Editing a minibinder against a bacterial deaminase

The target was a bacterial CMP/dCMP-type deaminase domain-containing protein.

Target sequence: MITTQDYTYLERCVELAAIALEEGNEPFGSVLVSEGGDILFEDYNKISSGDPTKHPEFAIAQFASIHLSESERHHATVYTSGEHCPMCASAHGLAGLGRIVYASSSAQLREWRKEWGQKASNLKR

Starting binder sequence: DVLEIIQILLLLVQIQLVVERAGREDPEAAQRRFRRLARELRRAIRRSRELSRRRKRRLLRLTRRYARHVGRGNVPQARRVARRIARAIRRPD

Backbone model:
Amino acid sequence: MITTQDYTYLERCVELAAIALEEGNEPFGSVLVSEGGDILFEDYNKISSGDPTKHPEFAIAQFASIHLSESERHHATVYTSGEHCPMCASAHGLAGLGRIVYASSSAQLREWRKEWGQKASNLKR
Amino acid sequence: DVLEIIQILLLLVQIQLVVERAGREDPEAAQRRFRRLARELRRAIRRSRELSRRRKRRLLRLTRRYARHVGRGNVPQARRVARRIARAIRRPD
């Protein structure tokens, strides 16, 4: 169930997605939140740099692995504007990160991608 | 229901992506994509239980203005209207 507190973090993810778009990237943004509700890290898509792995969810997993204990990672929540791609999902699991909250579902994202002429299995963020 | 407002805002960002990229691809295809996604946006606004009647009317008028600028290829003005739509969605009653 999405709480009032979850709404605040998801709204931040949408703001980050808008920033990514303004910088010429895919519109994805993500926030890492501690068990206590502190924003520990936030990022947005930066693939316009030429690095196709510059996904905010991937950066979150790297940050968490470096800076948080195993317990802190397990109890943290990742908020994101869109569902993790396969690379980011693997990194999330490897880092032992906990709860994920999405603003848009995988099904909704796939439908929007059909409108843009991209194949559902060939996600580029 | 709180999530619906966030999803409407994200849909608006996705529509603006189509607008920003229109010059890089077939303009006619971009216009078709915009019209389809804009219909989804208007439907989401109409269905919302979180938006007052007054805000729905304002938002629907703004989406018409948005569509006019997009149809004319006026990306800077379309972007400005998209920001106004986002502010109107976020504003408390």

Every structure and outcome here was computed by prediction, and none was measured in an experiment.

With L3R in place, predicted binding stayed about level. Leu3, in the binder's first helix, had only grazed the target's Leu10 and Ala103. Arginine formed a salt bridge with the target's Glu11, but the binder also adopted a different pose, and the new charge pair brought no net benefit. The starting design remained the incumbent, the best design so far and the basis for the next variant.

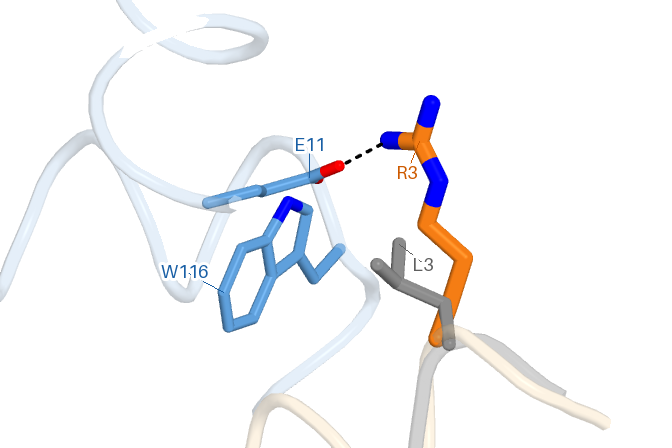
L3R with the old binder laid onto the new pose, showing the old side chain in gray, the new one in orange and the target's Glu11 and Trp116 in blue. Dashes in these pictures mark polar contacts in a single prediction; the text counts only contacts that most of the models share.

R21Y likely made the binder much looser than the incumbent. Arg21, further along the first helix, had formed a salt bridge with Glu26 in an acidic loop of the target. Tyrosine has no positive charge to offer that loop, which may explain the loss, although the variant could not be placed reliably enough to read its contacts.

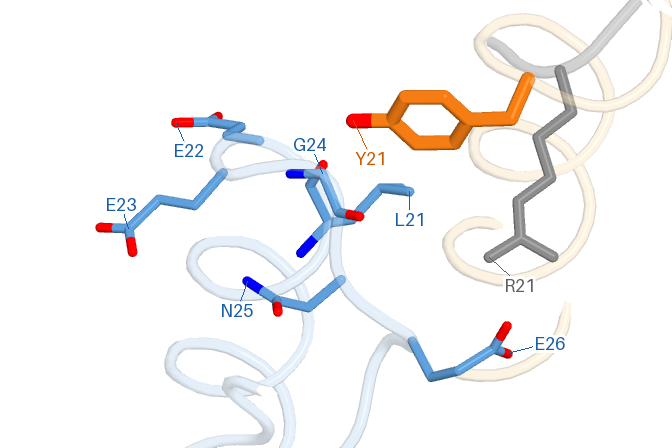
R21Y laid onto the earlier pose, beside target residues Leu21 through Glu26.

The R33P variant showed greatly enhanced binding in the prediction. Arg33, in the binder's second helix, had lain against the target's Glu115 and Trp116 and hydrogen-bonded to the Glu115 backbone. Proline kept only the Trp116 contact, and the binder's Gln14 lost its own contact with that tryptophan. However, the binder's Arg36 gained hydrogen bonds to the backbone of the target's Glu111 and Trp112. The compact, rigid proline may have let the second helix settle more favorably. This variant became the incumbent.

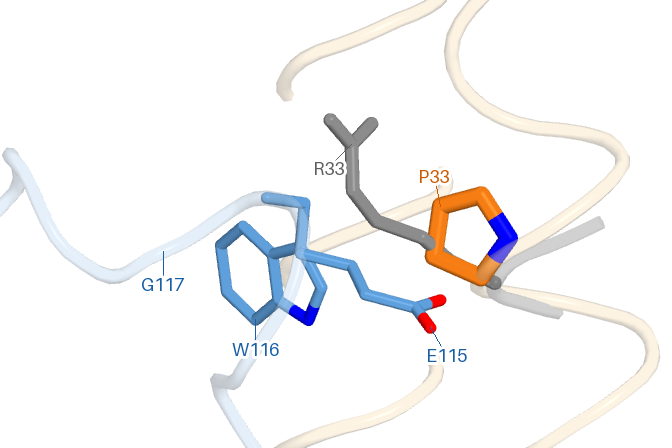
R33P beside the target's Glu115, Trp116 and Gly117.

With Q7N, the modelled binder appeared to hold the target far less tightly. Gln7, in the first helix, had hydrogen-bonded to the backbone of the target's Ala103. Asparagine carries the same amide on a chain one carbon shorter, and it scarcely reached that residue. Despite some new contacts elsewhere, the binder's Leu10 came away from the target's Ser81 and Trp112, and its Leu17 from Trp116. Reach probably mattered here as well as chemistry.

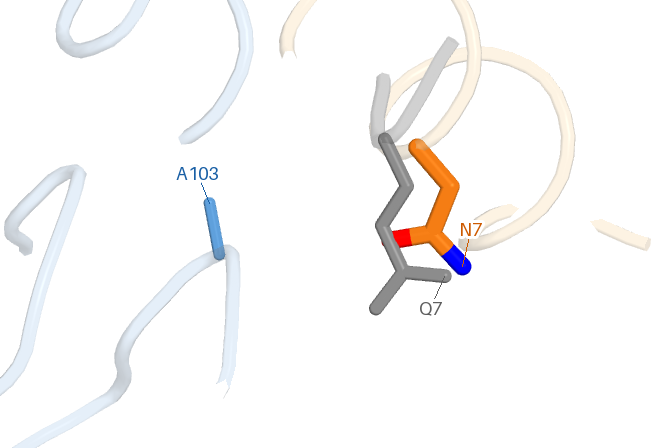
Q7N beside the target's Ala103.

According to the prediction, the L9T variant bound far worse than the incumbent. Leu9, in the first helix, had only brushed the target's Val14. Threonine sat more closely against that valine, but in a different overall pose. It is more polar than leucine and less comfortable in a helix, though the contacts themselves did not explain the drop.

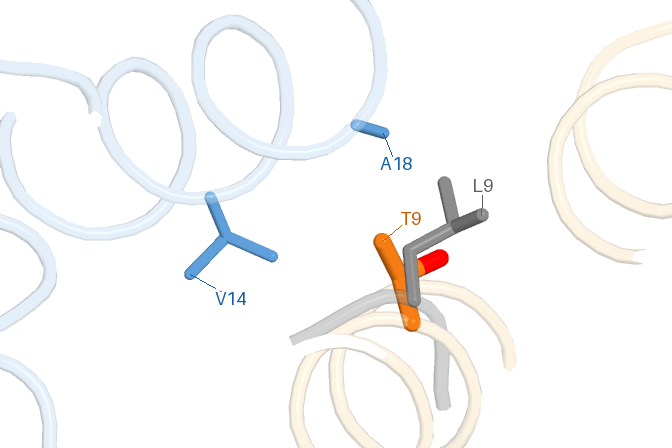
L9T near the target's Val14 and Ala18, with the old binder laid onto the new pose.

With Q7M and L9I in place together, predicted binding fell sharply. Methionine at position 7 could not make glutamine's hydrogen bond to the target's Ala103 and lay against Arg113 instead, while isoleucine at position 9 closed on Val14. The pose shifted, and the binder lost the hydrogen bond from Arg36 to the target's Trp112 and the salt bridge from Arg90 to Glu11. The cost could not be divided between the two edits.

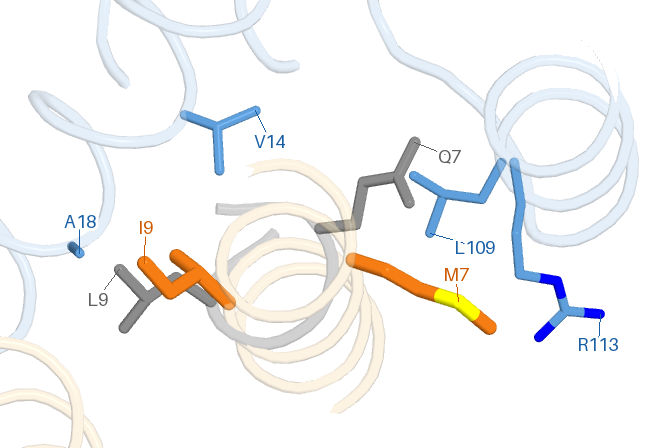
Q7M and L9I among the target's Val14, Ala18, Leu109 and Arg113, with the old binder laid onto the new pose.

L9F likely produced a much looser binder. It replaced the binder's Leu9, which lightly touched the target's Val14, with a rigid aromatic ring. No dependable pose emerged, so the cause remained unclear, but keeping the position hydrophobic was apparently not enough.

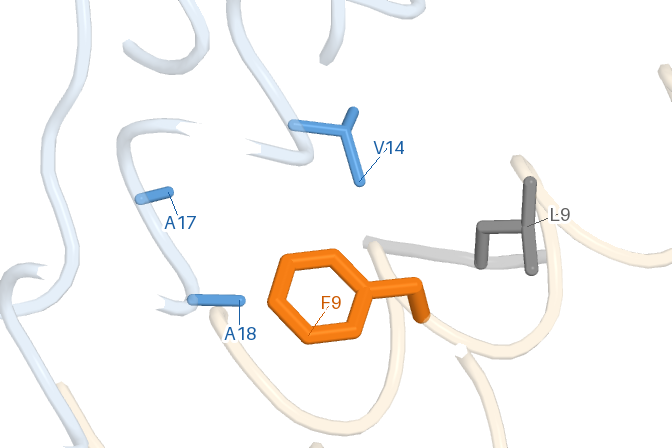
L9F near the target's Val14, Ala17 and Ala18.

For the L3K variant, computed binding was diminished. Lysine gave up leucine's faint contacts with the target's Leu10 and Ala103 and only skimmed Glu11, without the salt bridge arginine had made. As the pose shifted, the binder's Ile6 moved from the target's Tyr7 and Leu10 to Val14, and its Gln7 lost the hydrogen bond to Ala103. Those losses probably outweighed new packing further along the helix.

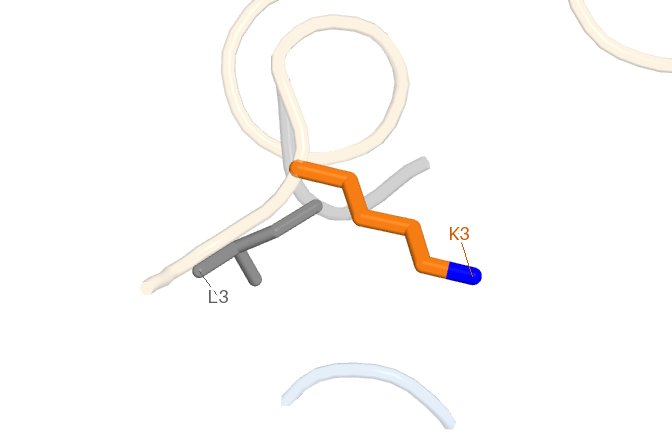
L3K with the old binder laid onto the new pose and no target residue near enough to draw.

With L10M, the binder appeared in the prediction to grip the target more tightly. The binder's Leu10, in the first helix, had rested against the target's Ser81 and Trp112. Methionine kept both and also reached Val14, while the binder's Ile6 gained a contact with Ala103. A longer, unbranched and flexible side chain seemed to fill this largely hydrophobic space better. The new incumbent carried R33P and L10M.

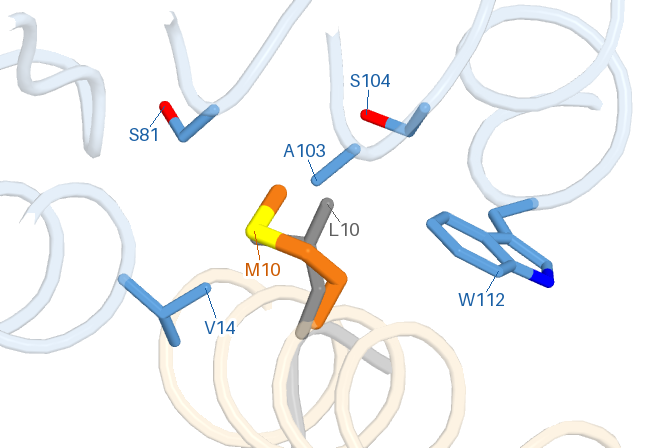
L10M among the target's Val14, Ser81, Ala103, Ser104 and Trp112.

The Q14D variant was predicted to bind far worse than the incumbent. Gln14, one helical turn beyond the binder's Met10, had leaned on the target's Trp112 and hydrogen-bonded to Arg113. An aspartate might seem a natural partner for that arginine, but no trustworthy pose was found. It may have been too short, and a charge is costly to bury beside a tryptophan ring.

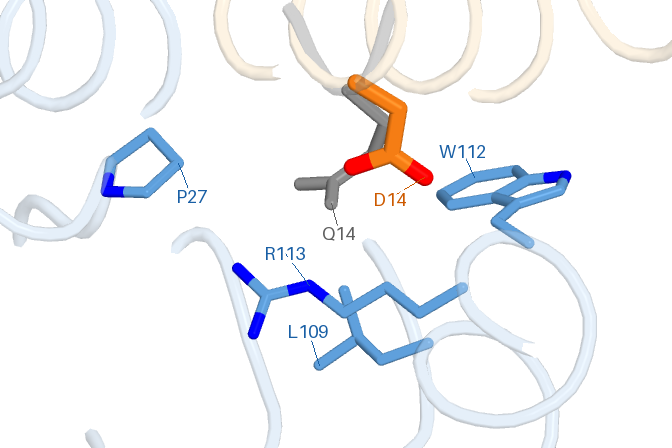
Q14D laid onto the earlier pose, with the target's Pro27, Leu109, Trp112 and Arg113.

With R90M in place, computed binding fell steeply. Arg90, in the binder's fourth helix, had lain along the target's Glu11 and formed salt bridges with both Glu11 and Glu15. Uncharged methionine made only glancing contact with Glu15. The pose shifted, and the binder's Gln14 lost its hydrogen bond to the target's Arg113. This suggested that the acidic patch needed a positive partner, and that length alone would not serve.

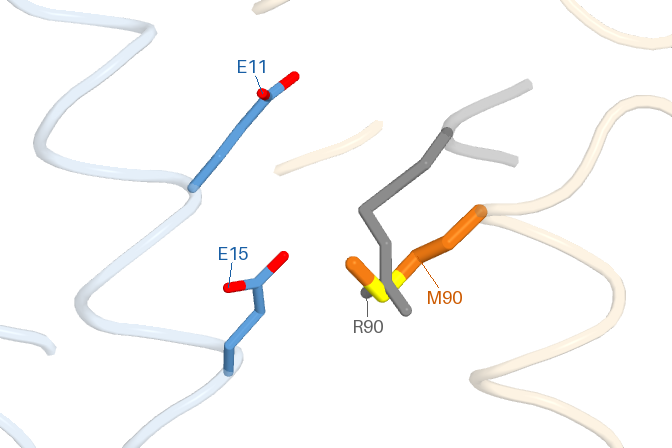
R90M beside the target's Glu11 and Glu15.

R90F likely left the binder far looser than the incumbent. Phenylalanine could not replace the salt bridges from the binder's Arg90 to the target's Glu11 and Glu15. The placement was too uncertain to interpret, but the outcome again fitted a need for positive charge.

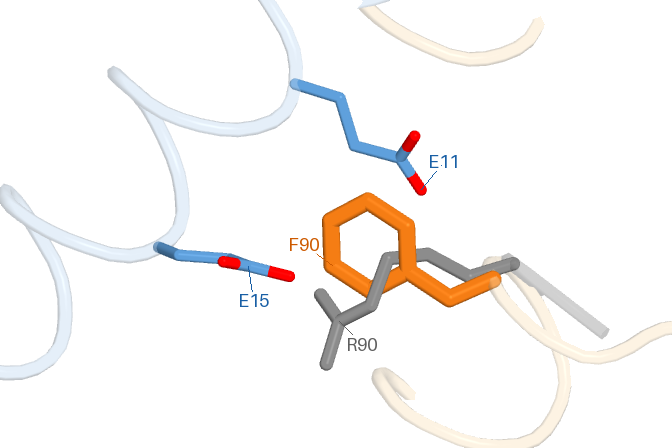
R90F laid onto the earlier pose, beside the target's Glu11 and Glu15.

The E40Y variant had greatly diminished binding in the prediction. Glu40, in the binder's second helix, had been just within reach of the target's Trp112. Tyrosine could in principle stack against a tryptophan, yet the variant had no reliable pose. The slight original contact did not explain so large a loss.

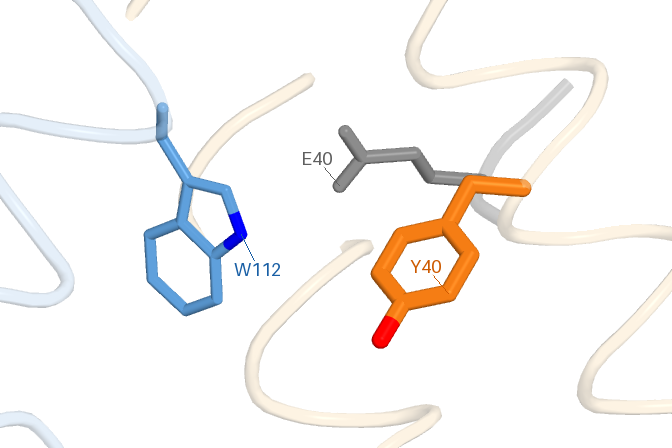
E40Y laid onto the earlier pose, beside the target's Trp112.

With L9I and R90K together, the modelled binder appeared to bind less tightly. Isoleucine again pressed on the target's Val14, while lysine kept the salt bridge to Glu15 but not the one to Glu11. Nearby, the binder's Ile5 lost contact with the target's Tyr7, and its Ile6 with Ala103. This variant alone could not show which edit was responsible.

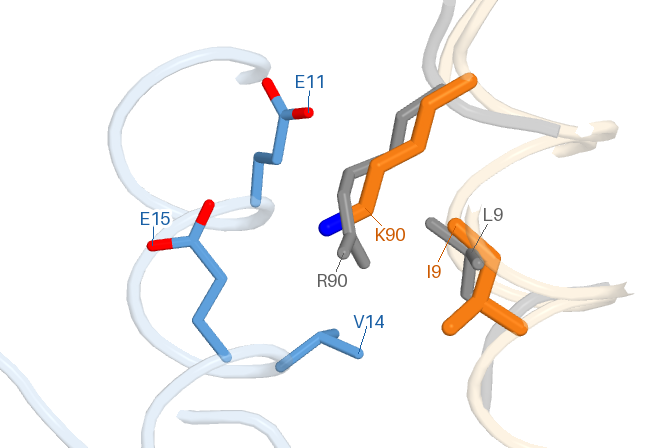
L9I and R90K with the target's Glu11, Val14 and Glu15.

According to the prediction, the L9W variant bound worse than the incumbent. Where leucine had hardly met the target's Val14, tryptophan spread across Glu11, Val14 and Glu15, and the binder's Gln14 gained contact with the target's Leu109. The added contacts did not account for the decline. Nor did bulk alone explain position 9, since the smaller phenylalanine had cost an earlier incumbent more.

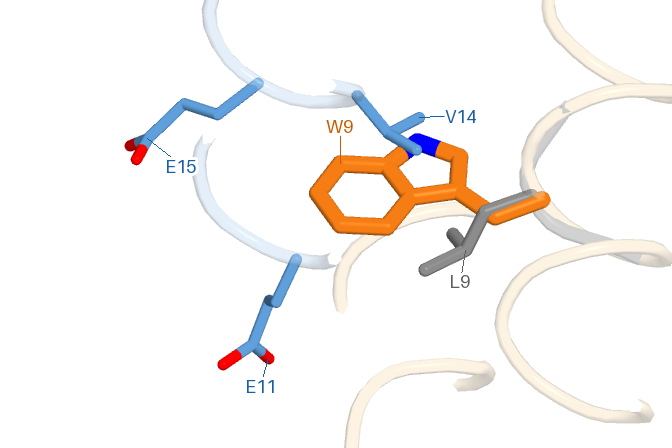
L9W beside the target's Glu11, Val14 and Glu15.

With Q7D and Q16V in place, predicted binding dropped a long way. In this incumbent, Gln7 only lightly touched the target's Ala103 and Trp112, and aspartate instead grazed Ser106. At position 16, also in the first helix, valine kept glutamine's contact with the target's Leu21 and added Pro27. The whole pose was different, and neither edit could be singled out, although every variant that replaced Gln7 had fared badly.

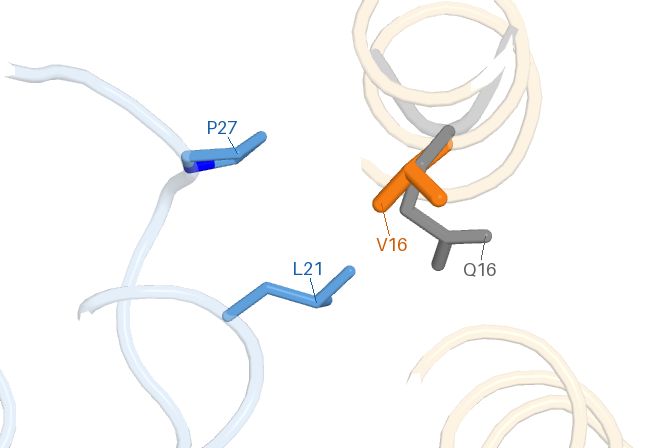
Q16V beside the target's Leu21 and Pro27, with the old binder laid onto the new pose.

I6T likely made for a much looser binder. Ile6, early in the first helix, had nestled among the target's Tyr7, Leu10, Glu11 and Ala103. The smaller, more polar threonine retained only Leu10. The binder's Gln14 also lost its hydrogen bond to the target's Arg113 while gaining contact with Leu109. Position 6 seemed to need a sizeable hydrophobic side chain.

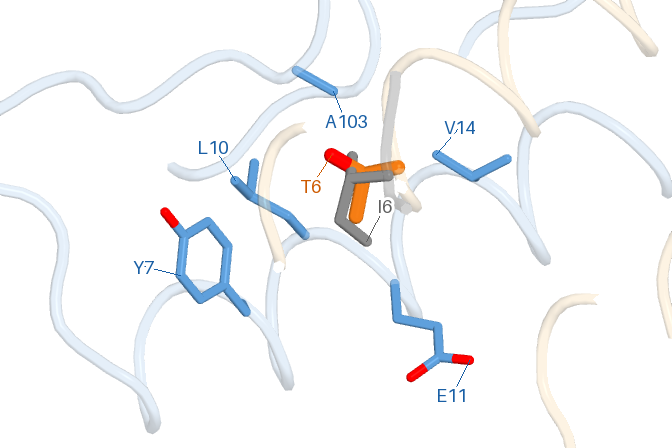
I6T among the target's Tyr7, Leu10, Glu11, Val14 and Ala103.

For R90K alone, computed binding was essentially preserved, and the incumbent stayed unchanged. Lysine lay along the target's Glu11 and formed a salt bridge only with Glu15. Set against methionine and phenylalanine, this suggested that positive charge mattered more than arginine's particular shape. It also pointed to L9I as the likely liability when those two edits had been combined.

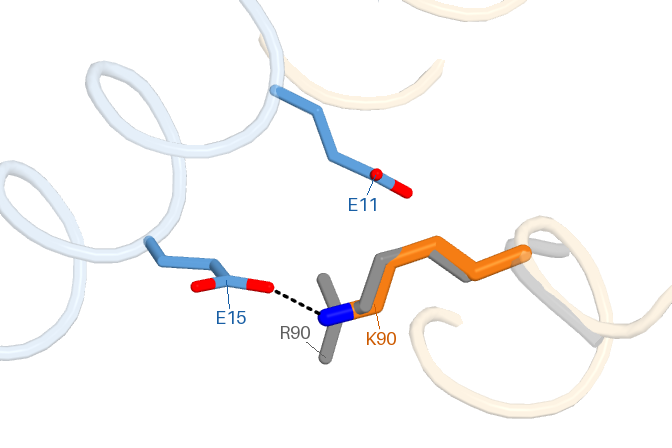
R90K beside the target's Glu11 and Glu15.

With I6L and V18W together, the binder appeared in the prediction to bind more tightly. Leucine kept isoleucine's contacts with the target's Tyr7, Leu10 and Glu11 and traded Ala103 for Val14. At position 18, later in the first helix, tryptophan met the target's Trp116 as valine had, but offered a broader aromatic surface. The binder's Met10 gained the target's Phe28 and its Leu9 closed on Val14, while its Val2 and Ile5 left Tyr7 and its Glu20 left Leu21. Better hydrophobic fit was a plausible cause, but neither edit was tried alone. Both were carried forward.

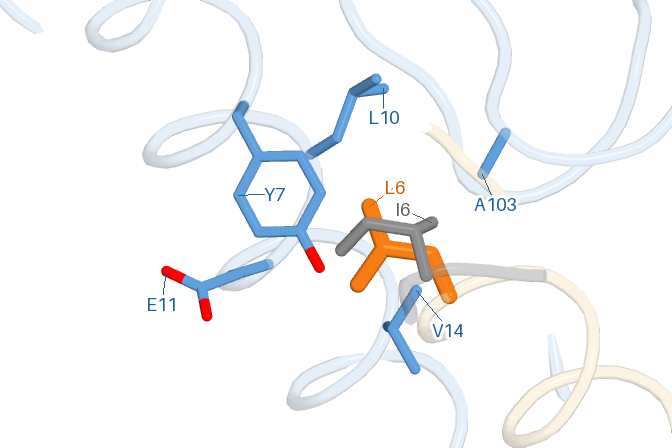
I6L among the target's Tyr7, Leu10, Glu11, Val14 and Ala103.

That variant was the best design overall. It carried I6L, L10M, V18W and R33P, had a confidently modelled interface, and was predicted to bind far better than the starting design.

Final binder sequence: DVLEILQILMLLVQIQLWVERAGREDPEAAQRPFRRLARELRRAIRRSRELSRRRKRRLLRLTRRYARHVGRGNVPQARRVARRIARAIRRPD

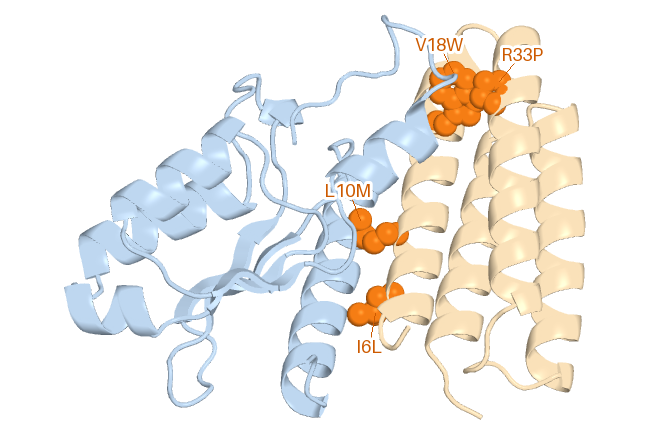
The final complex, with the target in pale blue, the binder in pale orange and the side chains that differ from the start as orange spheres.

For this target, the predictions favored a binder whose first helix laid hydrophobic side chains along the surface running from the target's Tyr7 and Val14 to Leu21, Pro27, Trp112 and Trp116. Binder position 6 suited leucine or isoleucine, position 10 suited flexible methionine, and Leu11, Val13, Leu17 and Trp18 continued the stripe, though their individual contributions were not isolated. From the second helix, proline was favored at position 33, with Arg36 bonding to the target's Glu111 backbone and Leu37 resting on both tryptophans.

The predictions also favored keeping the binder's Gln7 and Gln14, whose long, neutral side chains could reach the target's Ala103 backbone and Arg113. Positive charge was preferred opposite the target's glutamates, with Arg21 facing Glu26 and arginine or lysine at position 90 facing Glu11 and Glu15, although that latter contact was not evident in the final complex.

The edits to avoid, by these predictions, were those that shortened either glutamine, removed the charge at binder position 21 or 90, or put a small polar residue at position 6. Lysine at position 3, tyrosine at position 40 and every tested replacement of Leu9 were also disfavored, even though the original side chains had scarcely touched the target.